# An antibody Fv against flagellar protein FlgN

The starting design is an antibody Fv that sits across a largely helical face of FlgN, a flagellar protein from Lachnospiraceae. All structures and binding effects here are computed, and experiments would be needed to confirm them.

Target: MNEELLLEILKQYRKQYNHVNEISRITRELETALQRNDTVSVQLLLGMRGEEMAEADGCRKNIRILSENVQEEDRERMERLLCAEPEVIRMEEGLTRQESSFLNQISDMHQKIKGILKAVVEVDKVLSKRLAGEKSYYVS

Starting design: VH: QVQLVQSGAEVKKPGASVKVSCKAFGYTFTGFPMHWVRQAPGQGLEWVGWIKTRSGETNYAQKFQGRVTMTRDTSISTAYMELSRLRSDDTAVYYCARESSENGNGLIWGQGTMVTVSS VL: DIQMTQSPSSVSASVGDRVTIACRASESVIFSLNWYQQRPGKAPQLLIYADEDLESGVPSRFSGSGSGTDFTLTINSLQPEDFATYYCQQFFSDPLTFGGGTKLEIK

The predicted pose of the binder on its target:
Amino acid sequence: MNEELLLEILKQYRKQYNHVNEISRITRELETALQRNDTVSVQLLLGMRGEEMAEADGCRKNIRILSENVQEEDRERMERLLCAEPEVIRMEEGLTRQESSFLNQISDMHQKIKGILKAVVEVDKVLSKRLAGEKSYYVS
Amino acid sequence: QVQLVQSGAEVKKPGASVKVSCKAFGYTFTGFPMHWVRQAPGQGLEWVGWIKTRSGETNYAQKFQGRVTMTRDTSISTAYMELSRLRSDDTAVYYCARESSENGNGLIWGQGTMVTVSS
Amino acid sequence: DIQMTQSPSSVSASVGDRVTIACRASESVIFSLNWYQQRPGKAPQLLIYADEDLESGVPSRFSGSGSGTDFTLTINSLQPEDFATYYCQQFFSDPLTFGGGTKLEIK
Repeated sequence: MNEELLLEILKQYRKQYNHVNEISRITRELETALQRNDTVSVQLLLGMRGEEMAEADGCRKNIRILSENVQEEDRERMERLLCAEPEVIRMEEGLTRQESSFLNQISDMHQKIKGILKAVVEVDKVLSKRLAGEKSYYVS
Repeated sequence: QVQLVQSGAEVKKPGASVKVSCKAFGYTFTGFPMHWVRQAPGQGLEWVGWIKTRSGETNYAQKFQGRVTMTRDTSISTAYMELSRLRSDDTAVYYCARESSENGNGLIWGQGTMVTVSS
Repeated sequence: DIQMTQSPSSVSASVGDRVTIACRASESVIFSLNWYQQRPGKAPQLLIYADEDLESGVPSRFSGSGSGTDFTLTINSLQPEDFATYYCQQFFSDPLTFGGGTKLEIK
């Protein structure tokens, strides 16, 4: 497995995690601003969140590009192990400590990012209803 | 709650062997490698090796090659470390430690087992 | 093998002080430097992992910094419960190796 490639992927996941945390923070601030009808703050916060979303999306694209740059001999193994459940990675035979460490950290970042984004989506459903009044609609 | 519970203190004579047990609670035993680390009185920490609890594969520090054997019994979620041909400088607290689930880089430690080797 | 060197070996400080502990690796360690706290008679407990990441439940007065070969543990506003020995440890390659420890004594 190419350890330098895994390190570059890990760097992108750590960067994405930072942007996703900012998205979460800004989403909570949006909730507060909407509750007090602070239209100026809402507009500013939507812009700031949009920038963070663009940065997070850039990280996602970079991860895909890096993942496609895998040597043929490593492709099957990379596909199986990248963002695999931590148990799968920990018990995989023949990994160096460095390969195992980078894969574990990638999986951890991936799980944390998924958890944060899931929570943001739930808050955003409520925010969308308030922004649109009665016309915000998630009927079944 | 993850918990590692080790066997009680041992007193041994030089030339004997000791086998320390480490019983795991609160998680899937075969999902995590188990490490062993020792600490001589008033001294620092020294890695002994690891065992992959699912396969039984081991890796030992060079210093312990030929004297240490790590095993496990998956039916009772228990890891073992046996150290043979004991010398007085093997006197130490022996810890089992599981790799952390959160990122795989940290260790979660048992309470330790004191092994005293004296004439 | 990667040798880990800690300094100082001991430090005496007062409650409220800022304390720094240095750790140097003989080779580059990438996102794999941990810090442990060991209280007298107890097993070590993880404080910092992946160079700078704070373990869940650890007070924010603890912080890790550095990369490559040079790392620092910082305790801001020292508390009485921080009396312990601190170890750095690389998780980058086998054999896993620890620093010699830094004993923190409260005046």

Binder residues carry H: for the heavy chain or L: for the light chain, and unprefixed residues are the target's. Numbering is sequential along each chain.

The heavy chain covers Arg90, Met91 and the loop at Glu93, while the light chain rests against Leu7, Leu10, Arg14 and Phe102. Both reach Arg97. Each mutant is compared with the parent sequence, the best design so far.

## The Glu93 loop and neighbouring helices

Problem. H:Lys52 lies against Met91 and forms a salt bridge with Glu93. True or false: H:Lys52 to Ser changes predicted binding very little.

Solution. False; predicted binding deteriorates sharply, so lysine stays. The mutant cannot be placed reliably, but serine plausibly lacks the reach to replace lysine in this setting.

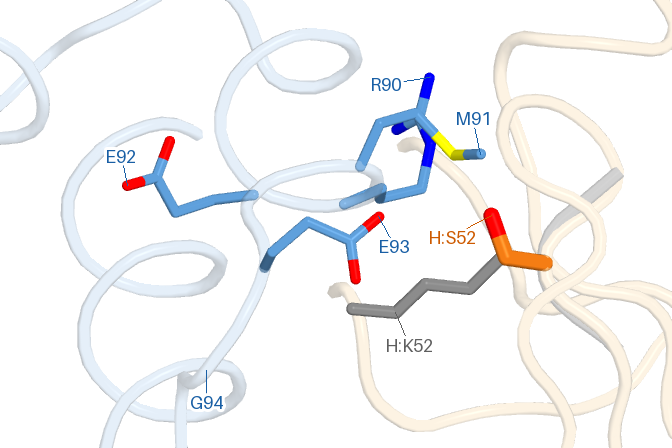
H:Lys52 (gray) to Ser (orange), overlaid on the parent's pose, with target residues Arg90, Met91 and Glu93 in blue. Here and below, any dashes link polar atoms that lie close in one sampled model; the discussion ignores those that don't recur across predictions.

Problem. L:Asp94 forms a salt bridge with Arg97. Can the L:Asp94 to Asn mutant out-bind the parent sequence?

Solution. No, it is predicted to fall short and is set aside. Asparagine hydrogen-bonds to Arg97, while contacts elsewhere with Arg90, Glu93 and Phe102 disappear. A neutral amide probably holds arginine less well than a carboxylate does.

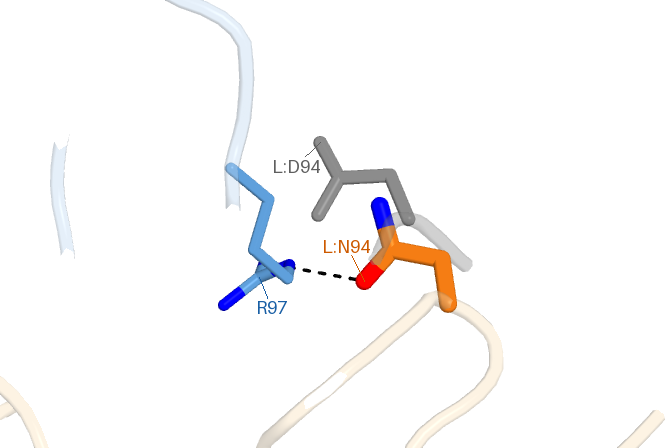
L:Asp94 to Asn, with target Arg97.

Problem. H:Gly104 only grazes Asn104. Imagine a binder differing only by H:Gly104 to Tyr. How would its affinity compare?

Solution. Computed affinity is lower, and glycine stays. No dependable pose emerges, so contacts cannot explain this; the loop may need glycine's small size or flexibility.

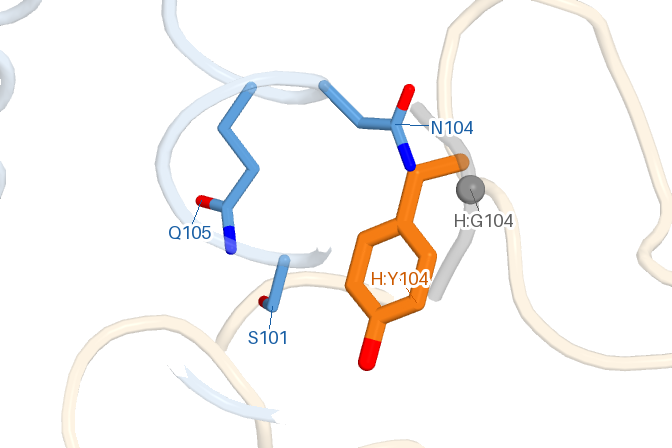
H:Gly104 to Tyr, with target Ser101, Asn104 and Gln105.

Problem. L:Phe31 nestles among Leu7, Leu10, Lys11 and Arg14, its backbone hydrogen-bonding to Gln105. In your view, is L:Phe31 to Glu a gain or a loss?

Solution. A predicted loss, so phenylalanine remains. Glutamate pairs with Arg14, but the ring's packing and the backbone bond vanish, as do links elsewhere to Glu93 and Lys112. A salt bridge seems poor compensation for uncovering the leucines.

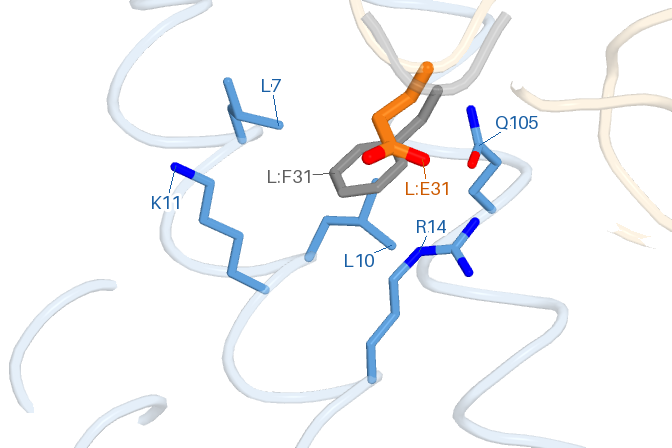
L:Phe31 to Glu, with target Leu7, Leu10, Lys11 and Arg14.

Problem. H:Asn105 hydrogen-bonds to the target's Ser101. Would H:Asn105 to Leu make the binder better?

Solution. Probably not; modelled binding looks unchanged, and the parent sequence stands. Leucine leans on Ser101 and Gln105. Elsewhere a hydrogen bond to Gln98 appears, while some packing against Arg90 and Phe102 goes, so the changes may cancel.

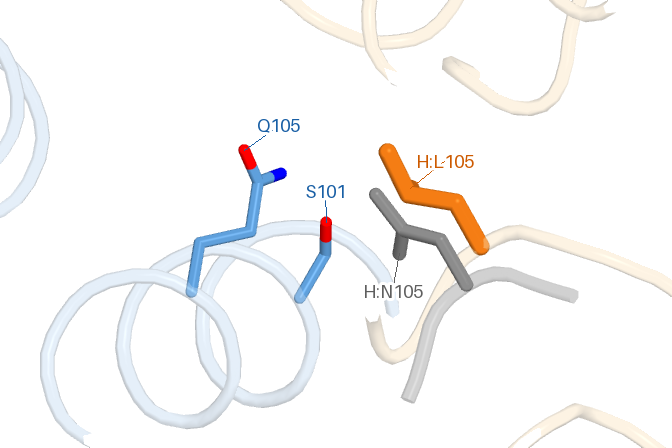
H:Asn105 to Leu, with target Ser101 and Gln105.

## Around Arg97 and Gln98

Problem. L:Phe92 rests against Gln98 and Phe102. Predict the direction in which L:Phe92 to Arg shifts affinity.

Solution. Upward; predicted affinity rises, and the mutation joins the parent sequence. Arginine still lies along Gln98, hydrogen-bonds to it and forms a salt bridge with Glu3. Its long stem and positive tip probably suit this acidic edge. Nearby, L:Ser32 bonds to Gln98 and L:Leu96 meets Arg97. H:Pro33 leaves Arg90, while Glu93 loses both its bridge to H:Lys52 and its proximity to the like-charged H:Glu57.

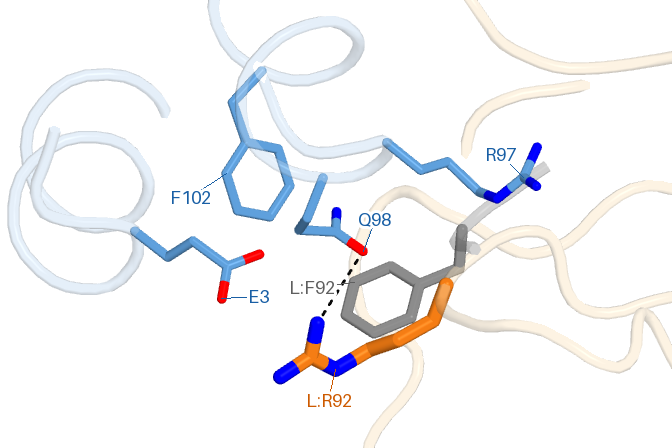
L:Phe92 to Arg, with target Glu3, Gln98 and Phe102.

Problem. H:Pro33 now has no consistent target contact. True or false: H:Pro33 to Tyr changes predicted binding very little.

Solution. False; predicted binding improves, and tyrosine is carried forward. It settles against Arg97, likely because an aromatic ring complements arginine's flat, charged group. The L:Phe91 backbone now bonds to Arg97 and L:Arg92 reaches Phe102, although the recent L:Ser32 and L:Leu96 contacts lapse.

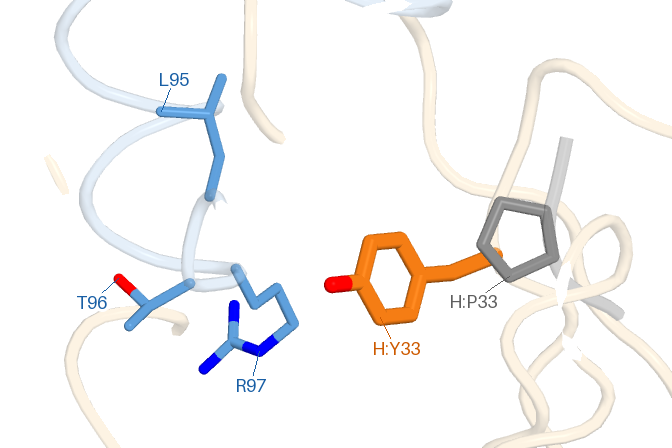
H:Pro33 to Tyr, with target Leu95, Thr96 and Arg97.

Problem. H:Tyr33 lies against Arg97. Can the H:Tyr33 to Gln mutant out-bind the parent sequence?

Solution. No, its computed binding falls short, so tyrosine stays. Glutamine hardly reaches Arg97, and the surrounding contacts largely revert to their arrangement with proline. Both comparisons suggest that the ring supplies the benefit.

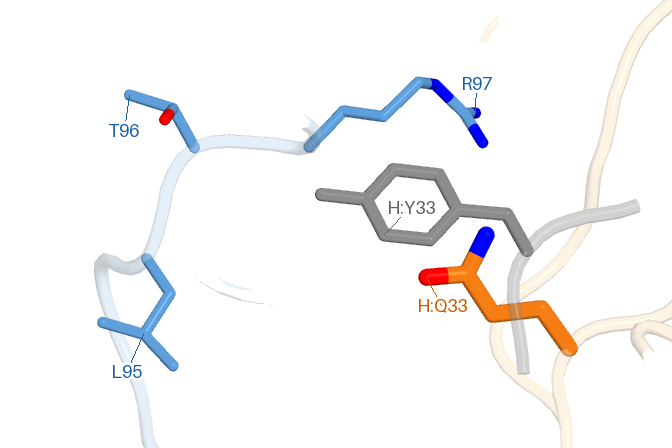
H:Tyr33 to Gln, with target Leu95, Thr96 and Arg97.

Problem. L:Phe91 hydrogen-bonds to Arg97 through its backbone. Imagine changing only L:Phe91 to Gln. How would affinity compare?

Solution. Predicted affinity is comparable, and the parent sequence is retained. Glutamine makes the same backbone bond, which probably explains why the side chain matters little.

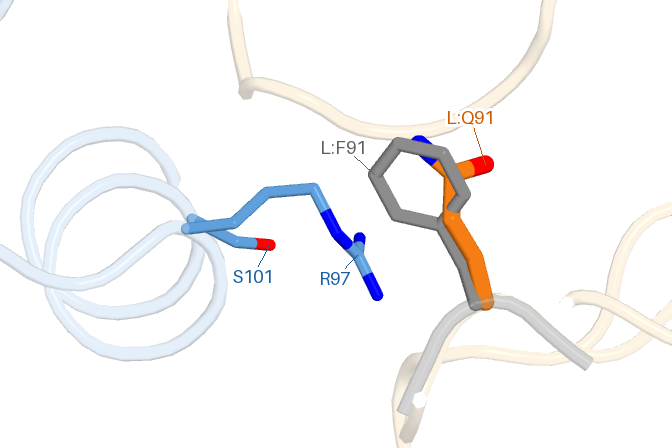
L:Phe91 to Gln, with target Arg97 and Ser101.

## The flanks at Met91 and Arg14

Problem. H:Thr30 makes no lasting contact with the target. Would you call H:Thr30 to Ile a gain or a loss?

Solution. A predicted gain, and isoleucine enters the parent sequence. It packs against Met91, while H:Arg54 gains a salt bridge with Glu93. A larger, wholly nonpolar side chain plausibly suits methionine better.

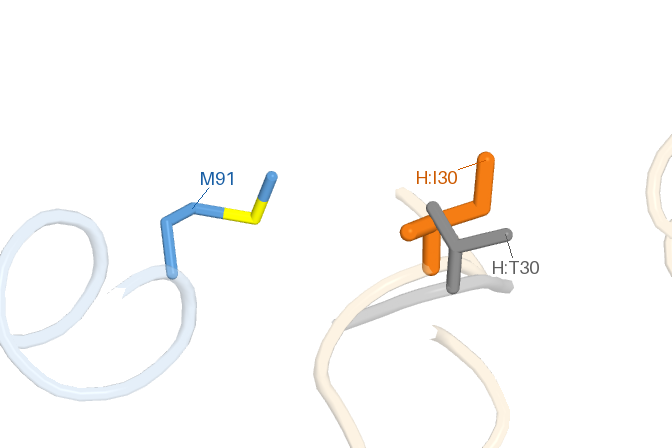
H:Thr30 to Ile, with target Met91.

Problem. L:Ala50 just brushes Arg14 and Gln105. Would L:Ala50 to His make the binder better?

Solution. Probably not; modelled binding looks worse, and alanine stays. Histidine adds packing against Gln105, so the contacts do not explain the decline. Crowding is one possibility.

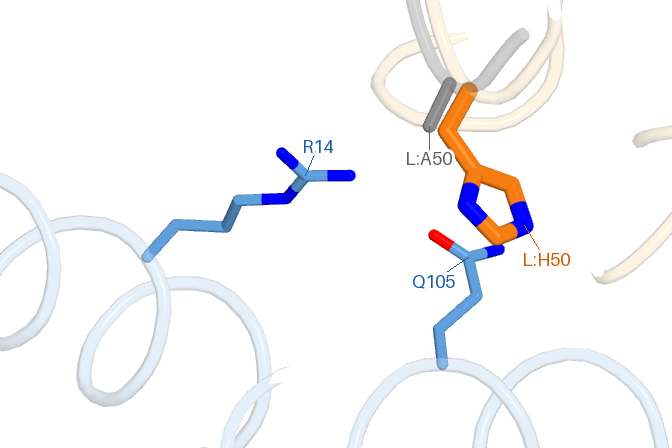
L:Ala50 to His, with target Arg14 and Gln105.

Problem. H:Ser101 hydrogen-bonds to Arg90. Which way do you predict H:Ser101 to Leu shifts affinity?

Solution. Downward; computed affinity drops, so serine is kept. Leucine only skims Arg90, although L:Phe91 gains contact with the target's Ser101. Losing the hydroxyl's hydrogen bond is the likely cost.

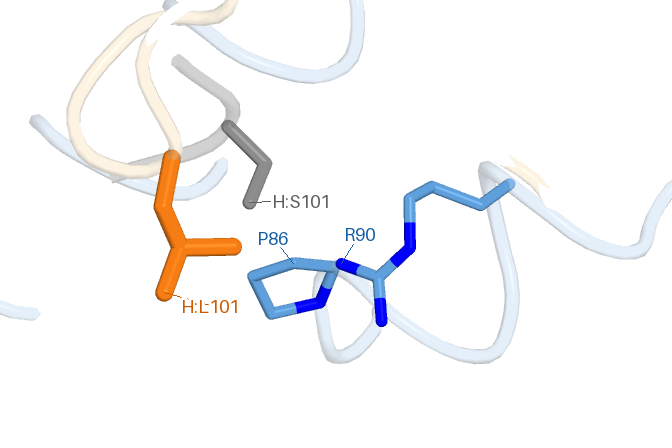
H:Ser101 to Leu, with target Pro86 and Arg90.

Problem. L:Phe31 still covers Leu7, Leu10, Lys11 and Arg14 and bonds to Gln105. True or false: L:Phe31 to Asp changes predicted binding very little.

Solution. False; predicted binding deteriorates greatly, and the mutation is dropped. Aspartate keeps the Leu10 contact and backbone bond and pairs with Arg14, but the remaining packing goes, along with the bridge from L:Arg92 to Glu3. As with glutamate, charge apparently cannot replace a broad hydrophobic surface.

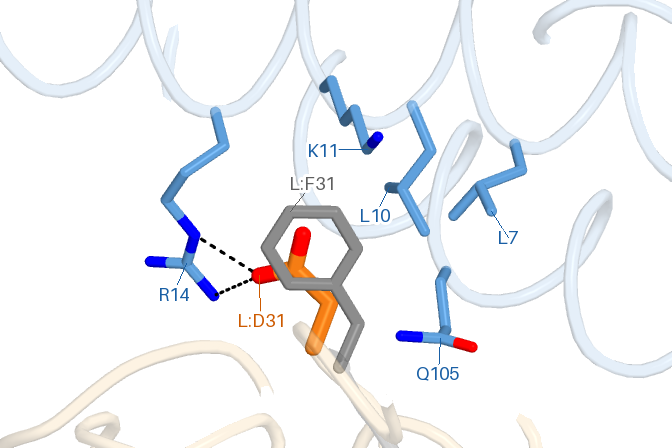
L:Phe31 to Asp, with target Leu7, Leu10, Lys11, Arg14 and Gln105.

Problem. L:Asp53 forms a salt bridge with Arg14. Can the L:Asp53 to Trp mutant out-bind the parent sequence?

Solution. No, the prediction is a tie, and aspartate remains. Tryptophan spreads over Arg14, Tyr17, Met109 and Lys112, and the L:Ala50 backbone bonds to Arg14. These gains may roughly repay the lost salt bridge.

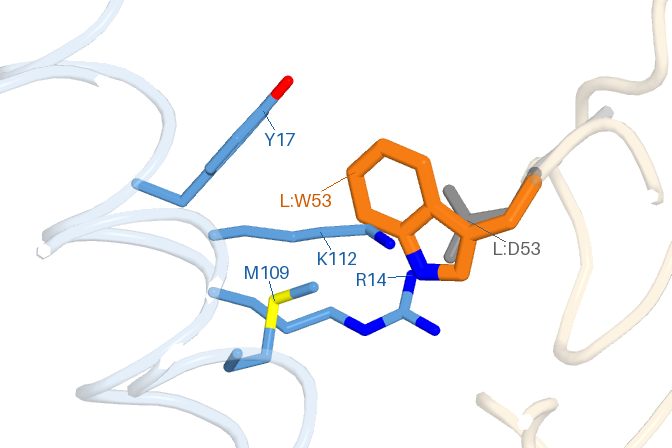
L:Asp53 to Trp, with target Arg14, Tyr17, Met109 and Lys112.

Problem. H:Lys52 now makes only glancing contact with Glu92 and Leu95. Imagine changing only H:Lys52 to Leu. How would affinity compare?

Solution. Expected affinity is roughly unchanged, and lysine stays. Leucine finds no stable partner, while H:Arg54 bonds to the backbones of Arg90 and Glu92. Serine earlier replaced a well-engaged lysine, so there may now be less to lose, although leucine's greater bulk could also matter.

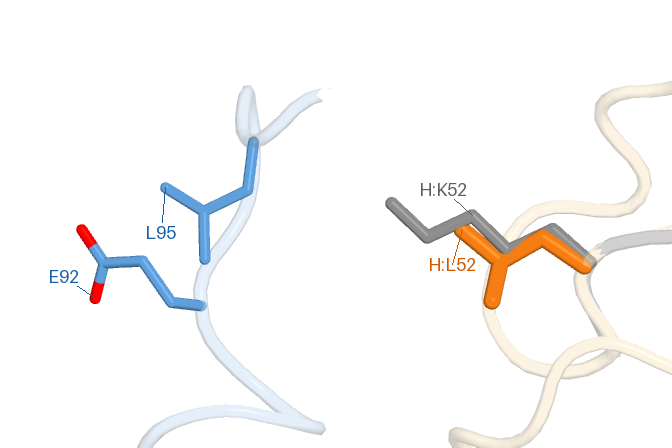
H:Lys52 to Leu, with target Glu92 and Leu95.

## The whole interface

The best design in the series combines L:Phe92 to Arg, H:Pro33 to Tyr and H:Thr30 to Ile. Its interface is modelled with confidence, and its predicted binding is far better than the starting design's.

Final design: VH: QVQLVQSGAEVKKPGASVKVSCKAFGYTFIGFYMHWVRQAPGQGLEWVGWIKTRSGETNYAQKFQGRVTMTRDTSISTAYMELSRLRSDDTAVYYCARESSENGNGLIWGQGTMVTVSS VL: DIQMTQSPSSVSASVGDRVTIACRASESVIFSLNWYQQRPGKAPQLLIYADEDLESGVPSRFSGSGSGTDFTLTINSLQPEDFATYYCQQFRSDPLTFGGGTKLEIK

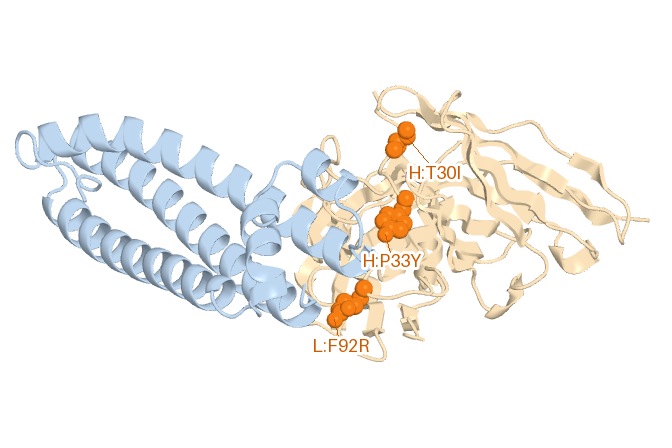
The final complex, with the target pale blue, the binder pale orange and side chains that differ from the start as orange spheres.

What does FlgN want from a binder? Around Arg97, the predictions favor an aromatic ring, H:Tyr33, together with a negative charge, L:Asp94. On the light-chain flank, they favor the hydrophobic ring of L:Phe31 over Leu7 and Leu10, and the long, positive L:Arg92, which reaches Glu3 and Glu4 in the final model. On the heavy-chain flank, they favor nonpolar H:Ile30 against Met91 and a small hydrogen-bonding residue, H:Ser101, beside Arg90.

The predictions tolerate, without rewarding, leucine for H:Asn105, glutamine for L:Phe91, tryptophan for L:Asp53 and, in the final background, leucine for H:Lys52. They argue against acids in place of L:Phe31, neutralizing L:Asp94, putting rings at H:Gly104 or L:Ala50, and shortening H:Lys52 to serine while it engages Met91 and Glu93.